# Reshaping a minibinder for a GAF domain-containing protein

The starting design is a 65-residue minibinder that lays its fourth strand alongside a strand of its target, a GAF domain-containing protein. Nothing here comes from a binding experiment: every structure and every effect is a prediction.

Target sequence: MHAQVMAEEIMAAHPELLSITFHGVPPGLDNVYTMFAGSYLDRIGNPDDPDDIDVITKGITIVDPRWHRTKDSVKKFVMMLPLRDAQGENVGLLVIAYKLPSPVAKSEVEFFAVSSALRDQIAKRIASYADLFKPAAQFKAEK

Starting binder: EENTIRPLGPPERVYEDDEDYYVRPFELVLNGEVLTVFTYSEEGDDDEYDVLRRFGIDPNDVKFL

Predicted starting complex, target first:
């Protein structure tokens, strides 16, 4: 899957990330909101939560919703952003988690800025939403 | 493209992990992006200034709705 190749490349290039995941409705389905790619391989295919669906359907960004994570042993900062294609259209959800503590202290506006920049770089590589679901070999051949 | 802040609702009490606190949702619009941001407080008295402080944003640069 093209999206999975992108997720792996991003994780390799960004050691500050704890995780990155891609969410949306797979082509040909209706209202099946799903994690379809990312660094949590055991969770691919899992249904999305209401907050995930809000980002996808409303095009909003959700900043670090912490109240469900007070017992987590690994501290992280989470950005939930609209996934966009190369035309700037919202096509899904991108979830980015950063390792904490970070080597350089960041405000929440700084996390939003770096996450938006990463989301926009990813968007440049998405000619269409359907292309994310193509086999990895086909994605590389479509240069 | 005016940056704005407003509450999205009242604080709501949460009992979680032996903790008793309030969560309050806010809308923060920055450079045309619509953000939902949450505050966490013992007394449920957080307001827009708590969000802006956490974000590192000067209150004079944002319109309160």
């Amino acid at each position: 899957m093209h999206a999975q190749v992108m997720a792996e490349e991003i994780m390799a290039a960004h050691p500050e990330l704890l995780s990155i995941t891609f969410h949306g409705v797979p082509p040909g389905l209706d209202n099946v909101y799903t994690m379809f790619a990312g660094s949590y391989l055991d969770r691919i295919g899992n249904p999305d939560d209401p907050d995930d669906i809000d980002v996808i359907t409303k095009g909003i960004t959700i900043v670090d919703p912490r109240w469900h994570r007070t017992k987590d042993s690994v501290k992280k900062f989470v950005m939930m952003l609209p996934l966009r294609d190369a035309q700037g259209e919202n096509v899904g959800l991108l979830v980015i988690a950063y390792k904490l503590p970070s080597p350089v202290a960041k405000s929440e506006v700084e996390f939003f800025a770096v996450s938006s920049a990463l989301r926009d770089q990813i968007a440049k590589r998405i000619a269409s939403y359907a292309d994310l679901f193509k086999p990895a070999a086909q994605f590389k051949a479509e240069k | 493209e005016e940056n704005t802040i407003r509450p999205l609702g009242p604080p709501e009490r949460v009992y979680e992990d032996d903790e008793d606190y309030y969560v309050r949702p806010f809308e923060l619009v920055l450079n045309g992006e619509v953000l939902t941001v949450f505050t966490y407080s013992e007394e449920g008295d957080d307001d827009e200034y708590d969000v802006l402080r956490r974000f590192g944003i000067d209150p004079n640069d944002v319109k309160f709705l």

The binder's Val34 and Thr36 make backbone hydrogen bonds with target Thr61 and Val63. Nearby, its Leu30, Leu35 and Phe55 rest on a largely nonpolar patch that includes target Val63, Val109 and Phe112, while Phe38 and Tyr40 meet the loop around target Trp67. Each mutant is compared with the baseline, the best design so far, and swaps always refer to the binder.

1. What does L30Y+L35R do? Leu30 touches target Phe112, and Leu35 sits against target Thr61, Val63 and Phe112. The mutant is a far poorer predicted binder, with no reliable placement on the target. Burying arginine's charge in a nonpolar patch is a likely cost, though the tyrosine may contribute.

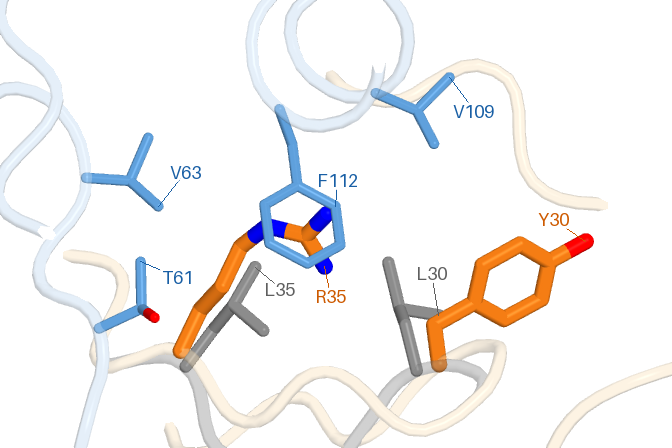
L35R and L30Y near target Thr61, Val63, Val109 and Phe112, with the mutant laid onto the earlier pose (old side chains gray, new ones orange, target residues blue). Each close-up shows one of several predicted models, with close polar atoms joined by dashes; some don't hold up in repeat predictions, and the text doesn't count them.

2. How does E33D+F38Q+Y40W fare? Glu33 forms salt bridges with target Arg84 and Arg119, Phe38 lies on target Pro65 and Trp67, and Tyr40 contacts target Arg66 and Trp67. The combination is predicted to be strongly deleterious, and its binding mode is uncertain. A shorter acid, a lost ring and a bulkier ring could each be responsible.

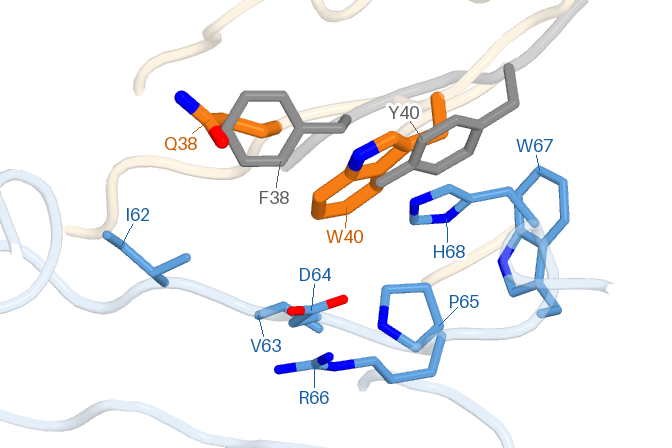
Y40W and F38Q beside the target stretch from Ile62 to His68.

3. And E33M+F55K? Besides its salt bridges, Glu33 touches target Phe112, while Phe55, in the binder's helix, nestles against target Val63, Glu108 and Val109. This mutant is much inferior by the score and finds no dependable pose. Losing the salt bridges and putting a charge on nonpolar surface are both plausible causes.

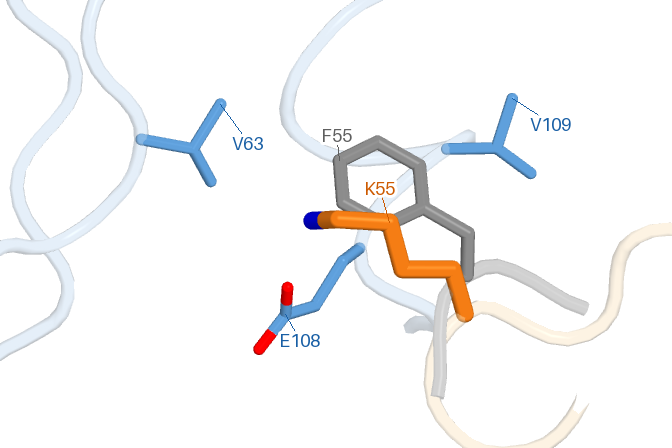
F55K near target Val63, Glu108 and Val109, with the mutant laid onto the earlier pose.

4. What comes of Y21F+T36Y? Tyr21 only grazes target Trp67 and Thr70, and Thr36 engages the target through its backbone. The mutant is a better predicted binder and becomes the baseline. Tyr36 keeps the backbone bonds and adds contact with target Ile60, while Phe21 just brushes target Arg66. Phe38 also gains a backbone bond to target Val63, so longer strand pairing and the added packing may explain the gain.

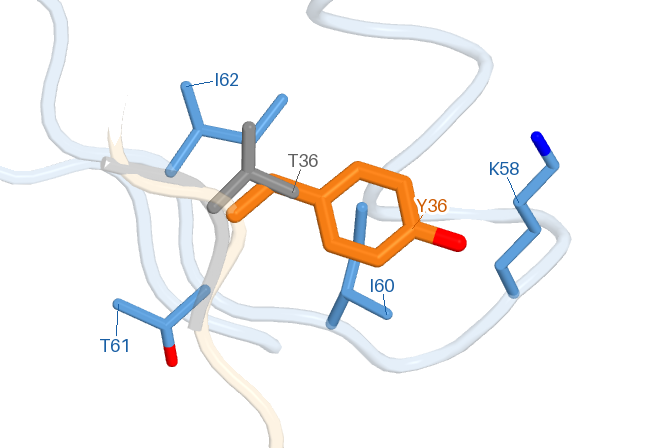
T36Y with target Lys58, Ile60, Thr61 and Ile62.

5. What about D18G+F38K? Asp18, in a loop, has no lasting target contact, whereas Phe38 now leans on target Ile62 and Asp64. The pair is predicted to be highly deleterious. Neither new residue holds on to the target, and the backbone bond at 38 disappears. The lysine finds no partner in this mutant, but a loop loosened by glycine could also be at fault.

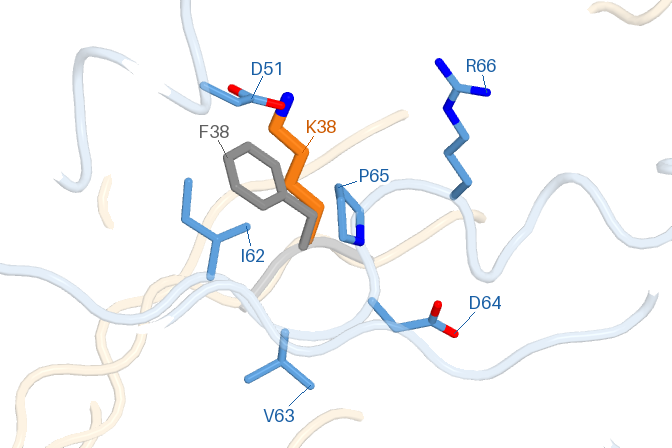
F38K with target Asp51 and Ile62 through Arg66.

6. How does the target respond to E19D+L35F? Glu19 makes no regular contact, and Leu35 lies against target Thr61 and Phe112. The result is a much poorer predicted binder that cannot be placed with confidence. Phenylalanine preserves the nonpolar character at 35, so its size or shape may be the problem, though Asp19 is not ruled out.

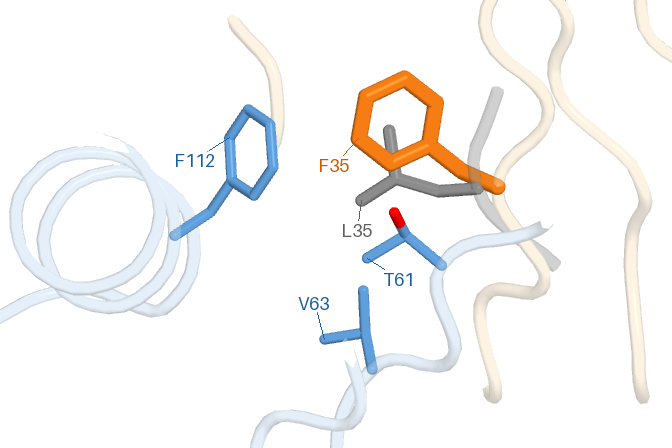
L35F with target Thr61, Val63 and Phe112.

7. Where does V34T+G56E+N60D lead? Val34 touches target Ile60 and pairs with target Thr61, Gly56 skims target Val109, and the binder's Asn60 has no stable partner. By the score, the mutant is far inferior. The binder shifts, Thr34 loses the valine's contacts, and Glu56 only brushes target Ser107. A hydroxyl may suit the surface of Ile60 less well than a methyl, but no swap is isolated.

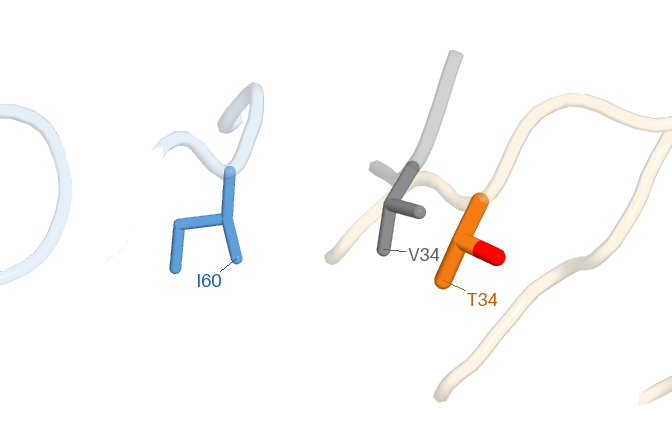
V34T next to target Ile60.

8. What is the effect of F38L+Y40K+G56V? Phe38 covers target Ile62 and Asp64, Tyr40 rests on target Arg66, and Gly56 hardly reaches the target. The swaps are predicted to be severely deleterious, leaving no trustworthy pose. Removing both rings may cost packing, and Lys40 would bring a positive charge close to Arg66.

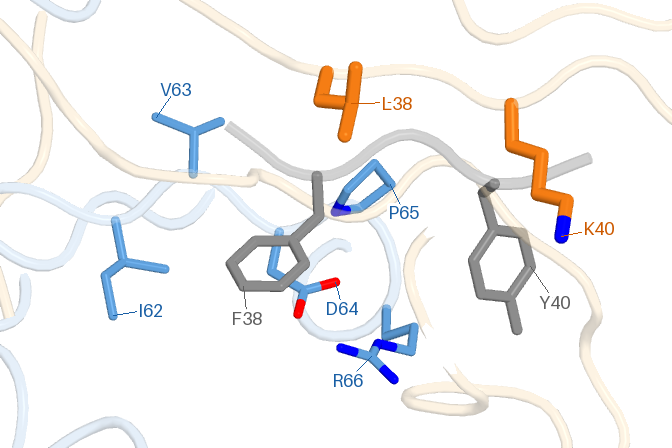
F38L and Y40K near target Ile62 through Arg66, with the mutant laid onto the earlier pose.

9. How does E16Y+Y40E compare? Glu16 makes glancing contact with target Arg66, the residue Tyr40 lies against. The mutant is a poorer predicted binder. Glu40 does form a salt bridge with Arg66, and Tyr16 reaches both Arg66 and target Trp67. However, Phe38 loses its backbone bond to target Val63, which may outweigh these additions.

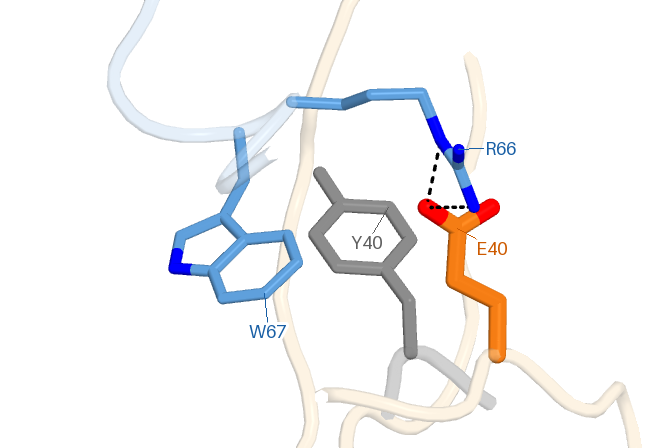
Y40E with target Arg66 and Trp67.

10. What happens with P25V+F38K+G56E? Pro25 has no consistent contact, Phe38 sits on target Ile62 and Asp64, and Gly56 is at the fringe of target Val109. The mutant is superior by the score, and all three swaps join the baseline. Lys38 keeps the backbone bond and forms salt bridges with target Asp51 and Asp64, while Glu56 hydrogen-bonds to target Ser107 and lies against Val109. Both swaps appeared in mutants that fared badly, so their value seems to depend on their company. Val25 makes no steady contact but might help by reshaping its strand.

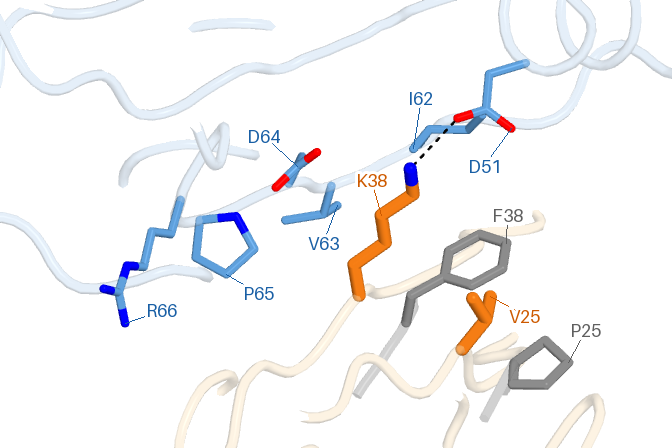
F38K and P25V with target Asp51 and Ile62 through Arg66.

11. What follows from R54A+F55K? Arg54 forms a salt bridge with target Glu108, and Phe55 fits among target Val63, Glu108, Val109 and Phe112. The predicted effect is heavily deleterious. Neither replacement stays in contact, the binder moves, and Val34 loses its backbone bond to target Thr61. The helix probably helps hold the paired strand in place.

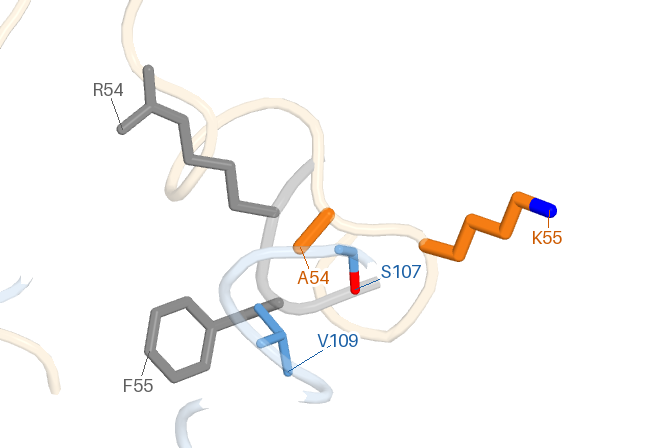
F55K and R54A near target Ser107 and Val109, with the old binder laid onto the new pose.

12. How does Y36T+K38P turn out? Tyr36 lies on target Ile60, and Lys38 pairs with target Asp51 and Asp64. This mutant is inferior by the score. Thr36 trades Ile60 for target Ile62, and Pro38 touches target Trp67 but loses the salt bridges and the backbone bond to target Val63. Proline has neither a charge nor a backbone NH, which likely makes it a poor fit here.

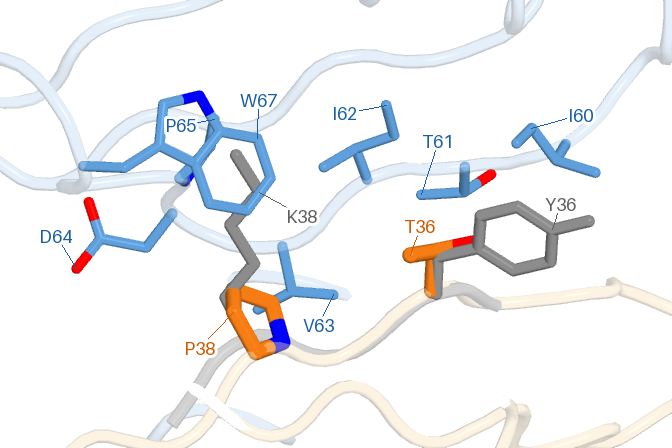
Y36T and K38P with target Ile60 through Pro65 and Trp67.

13. What does F21H+E33W bring? Phe21 now touches target His68, while Glu33 contacts target Arg84 and Phe112. The mutant is a far poorer predicted binder. His21 has no lasting contact, and Trp33 keeps Phe112 but gives up the salt bridge to Arg84. Every mutant replacing Glu33 has fared badly, suggesting that both its charge and its reach matter, although it has never been changed alone.

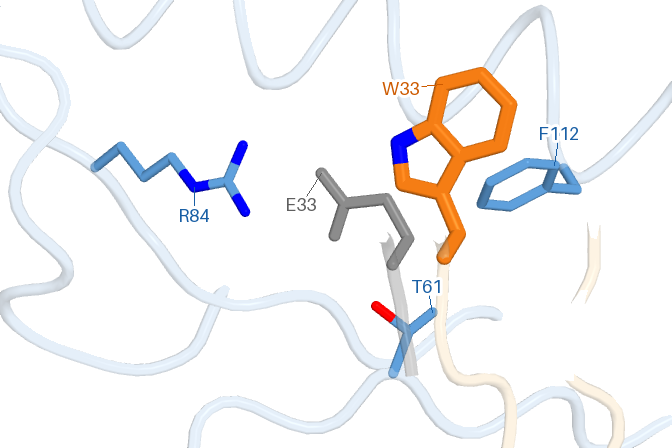
E33W with target Thr61, Arg84 and Phe112.

14. What about the conservative pair L35I+E56D? Leu35 contacts target Thr61, Val63 and Phe112, and Glu56 reaches target Ser107 and Val109. The change is predicted to be deleterious. Ile35 keeps the same neighbors, but Asp56 loses the hydrogen bond and only grazes Val109. Aspartate may simply be too short, though isoleucine's different branching could also count.

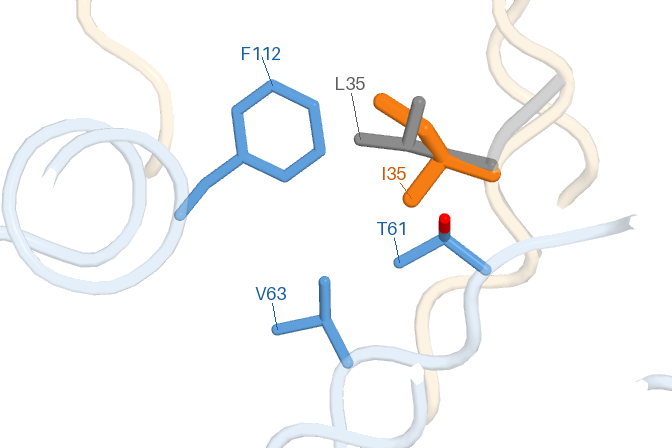
L35I with target Thr61, Val63 and Phe112.

15. What changes with E1S+D46L? Glu1 and Asp46 are both in loops, without steady target contacts. The pair is predicted to be beneficial and is carried forward. The new residues make no steady contacts either, but Glu19 now hydrogen-bonds to the backbone of target Lys71, and Phe21 settles on target Arg69. Any effect is presumably indirect, and the contacts do not reveal its cause.

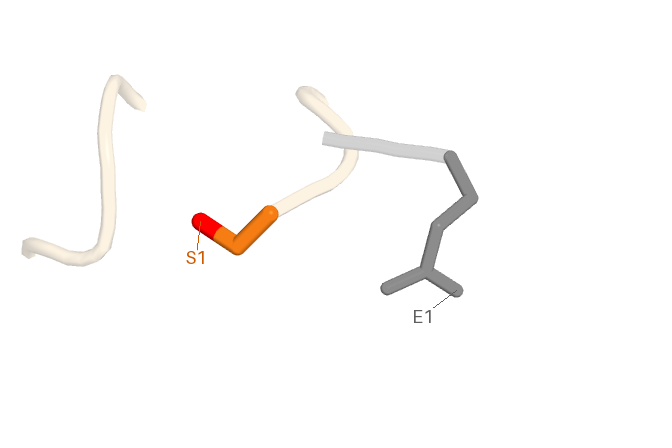
E1S, with the old binder laid onto the new pose and no target residue near enough to draw.

16. And E19D+F21Y+V34T? Glu19 hydrogen-bonds to the backbone of target Thr70 and Lys71, Phe21 rests on target Arg69, and Val34 meets target Ile60 and Thr61. The mutant is a poorer predicted binder. Asp19 still contacts the loop but loses its bonds to the backbone, Tyr21 scarcely reaches Arg69, and Thr34 keeps the valine's contacts. A looser hold on this target loop is the likeliest explanation.

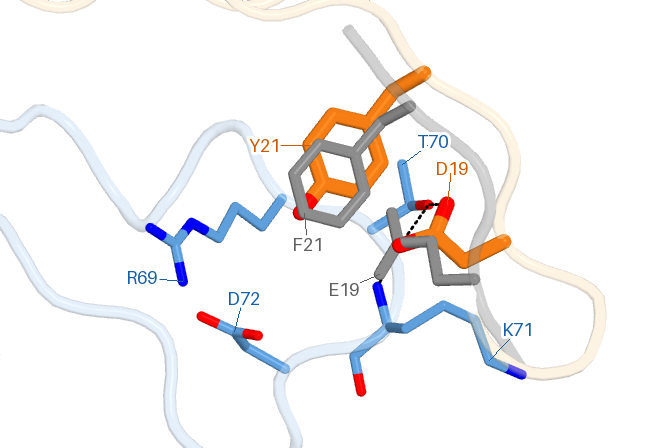
E19D and F21Y with target Arg69, Thr70, Lys71 and Asp72.

The best design overall is mutant 15, carrying E1S+Y21F+P25V+T36Y+F38K+D46L+G56E. It is a far better predicted binder than the start, with a confidently modelled interface.

Final binder: SENTIRPLGPPERVYEDDEDFYVRVFELVLNGEVLYVKTYSEEGDLDEYDVLRRFEIDPNDVKFL

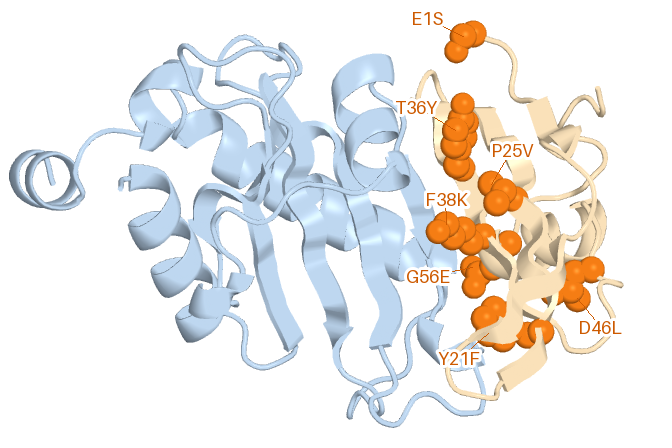
The final complex, with the target in pale blue, the binder in pale orange and side chains that differ from the start as orange spheres.

So what does this target want? Because the swaps came in groups, the evidence for any one position is indirect. The predictions favor a binder strand that pairs with target Thr61 and Val63 through positions 34, 36 and 38. They favor Val34 and Tyr36 over target Ile60, and nonpolar Leu30, Leu35 and Phe55 on the patch formed by target Val63, Val109 and Phe112.

Around that core, they favor long polar side chains matched to target partners: Glu33 with Arg84, Arg54 with Glu108, Glu56 with Ser107 and, in the right setting, Lys38 with Asp51 and Asp64. The binder's Glu19, Phe21 and Tyr40 hold the target's 64–71 stretch. The predictions argue against positive charge at 35 or 55, a bulky ring at 35, proline at 38, replacing Tyr40, and shortening the glutamates at 19, 33 or 56.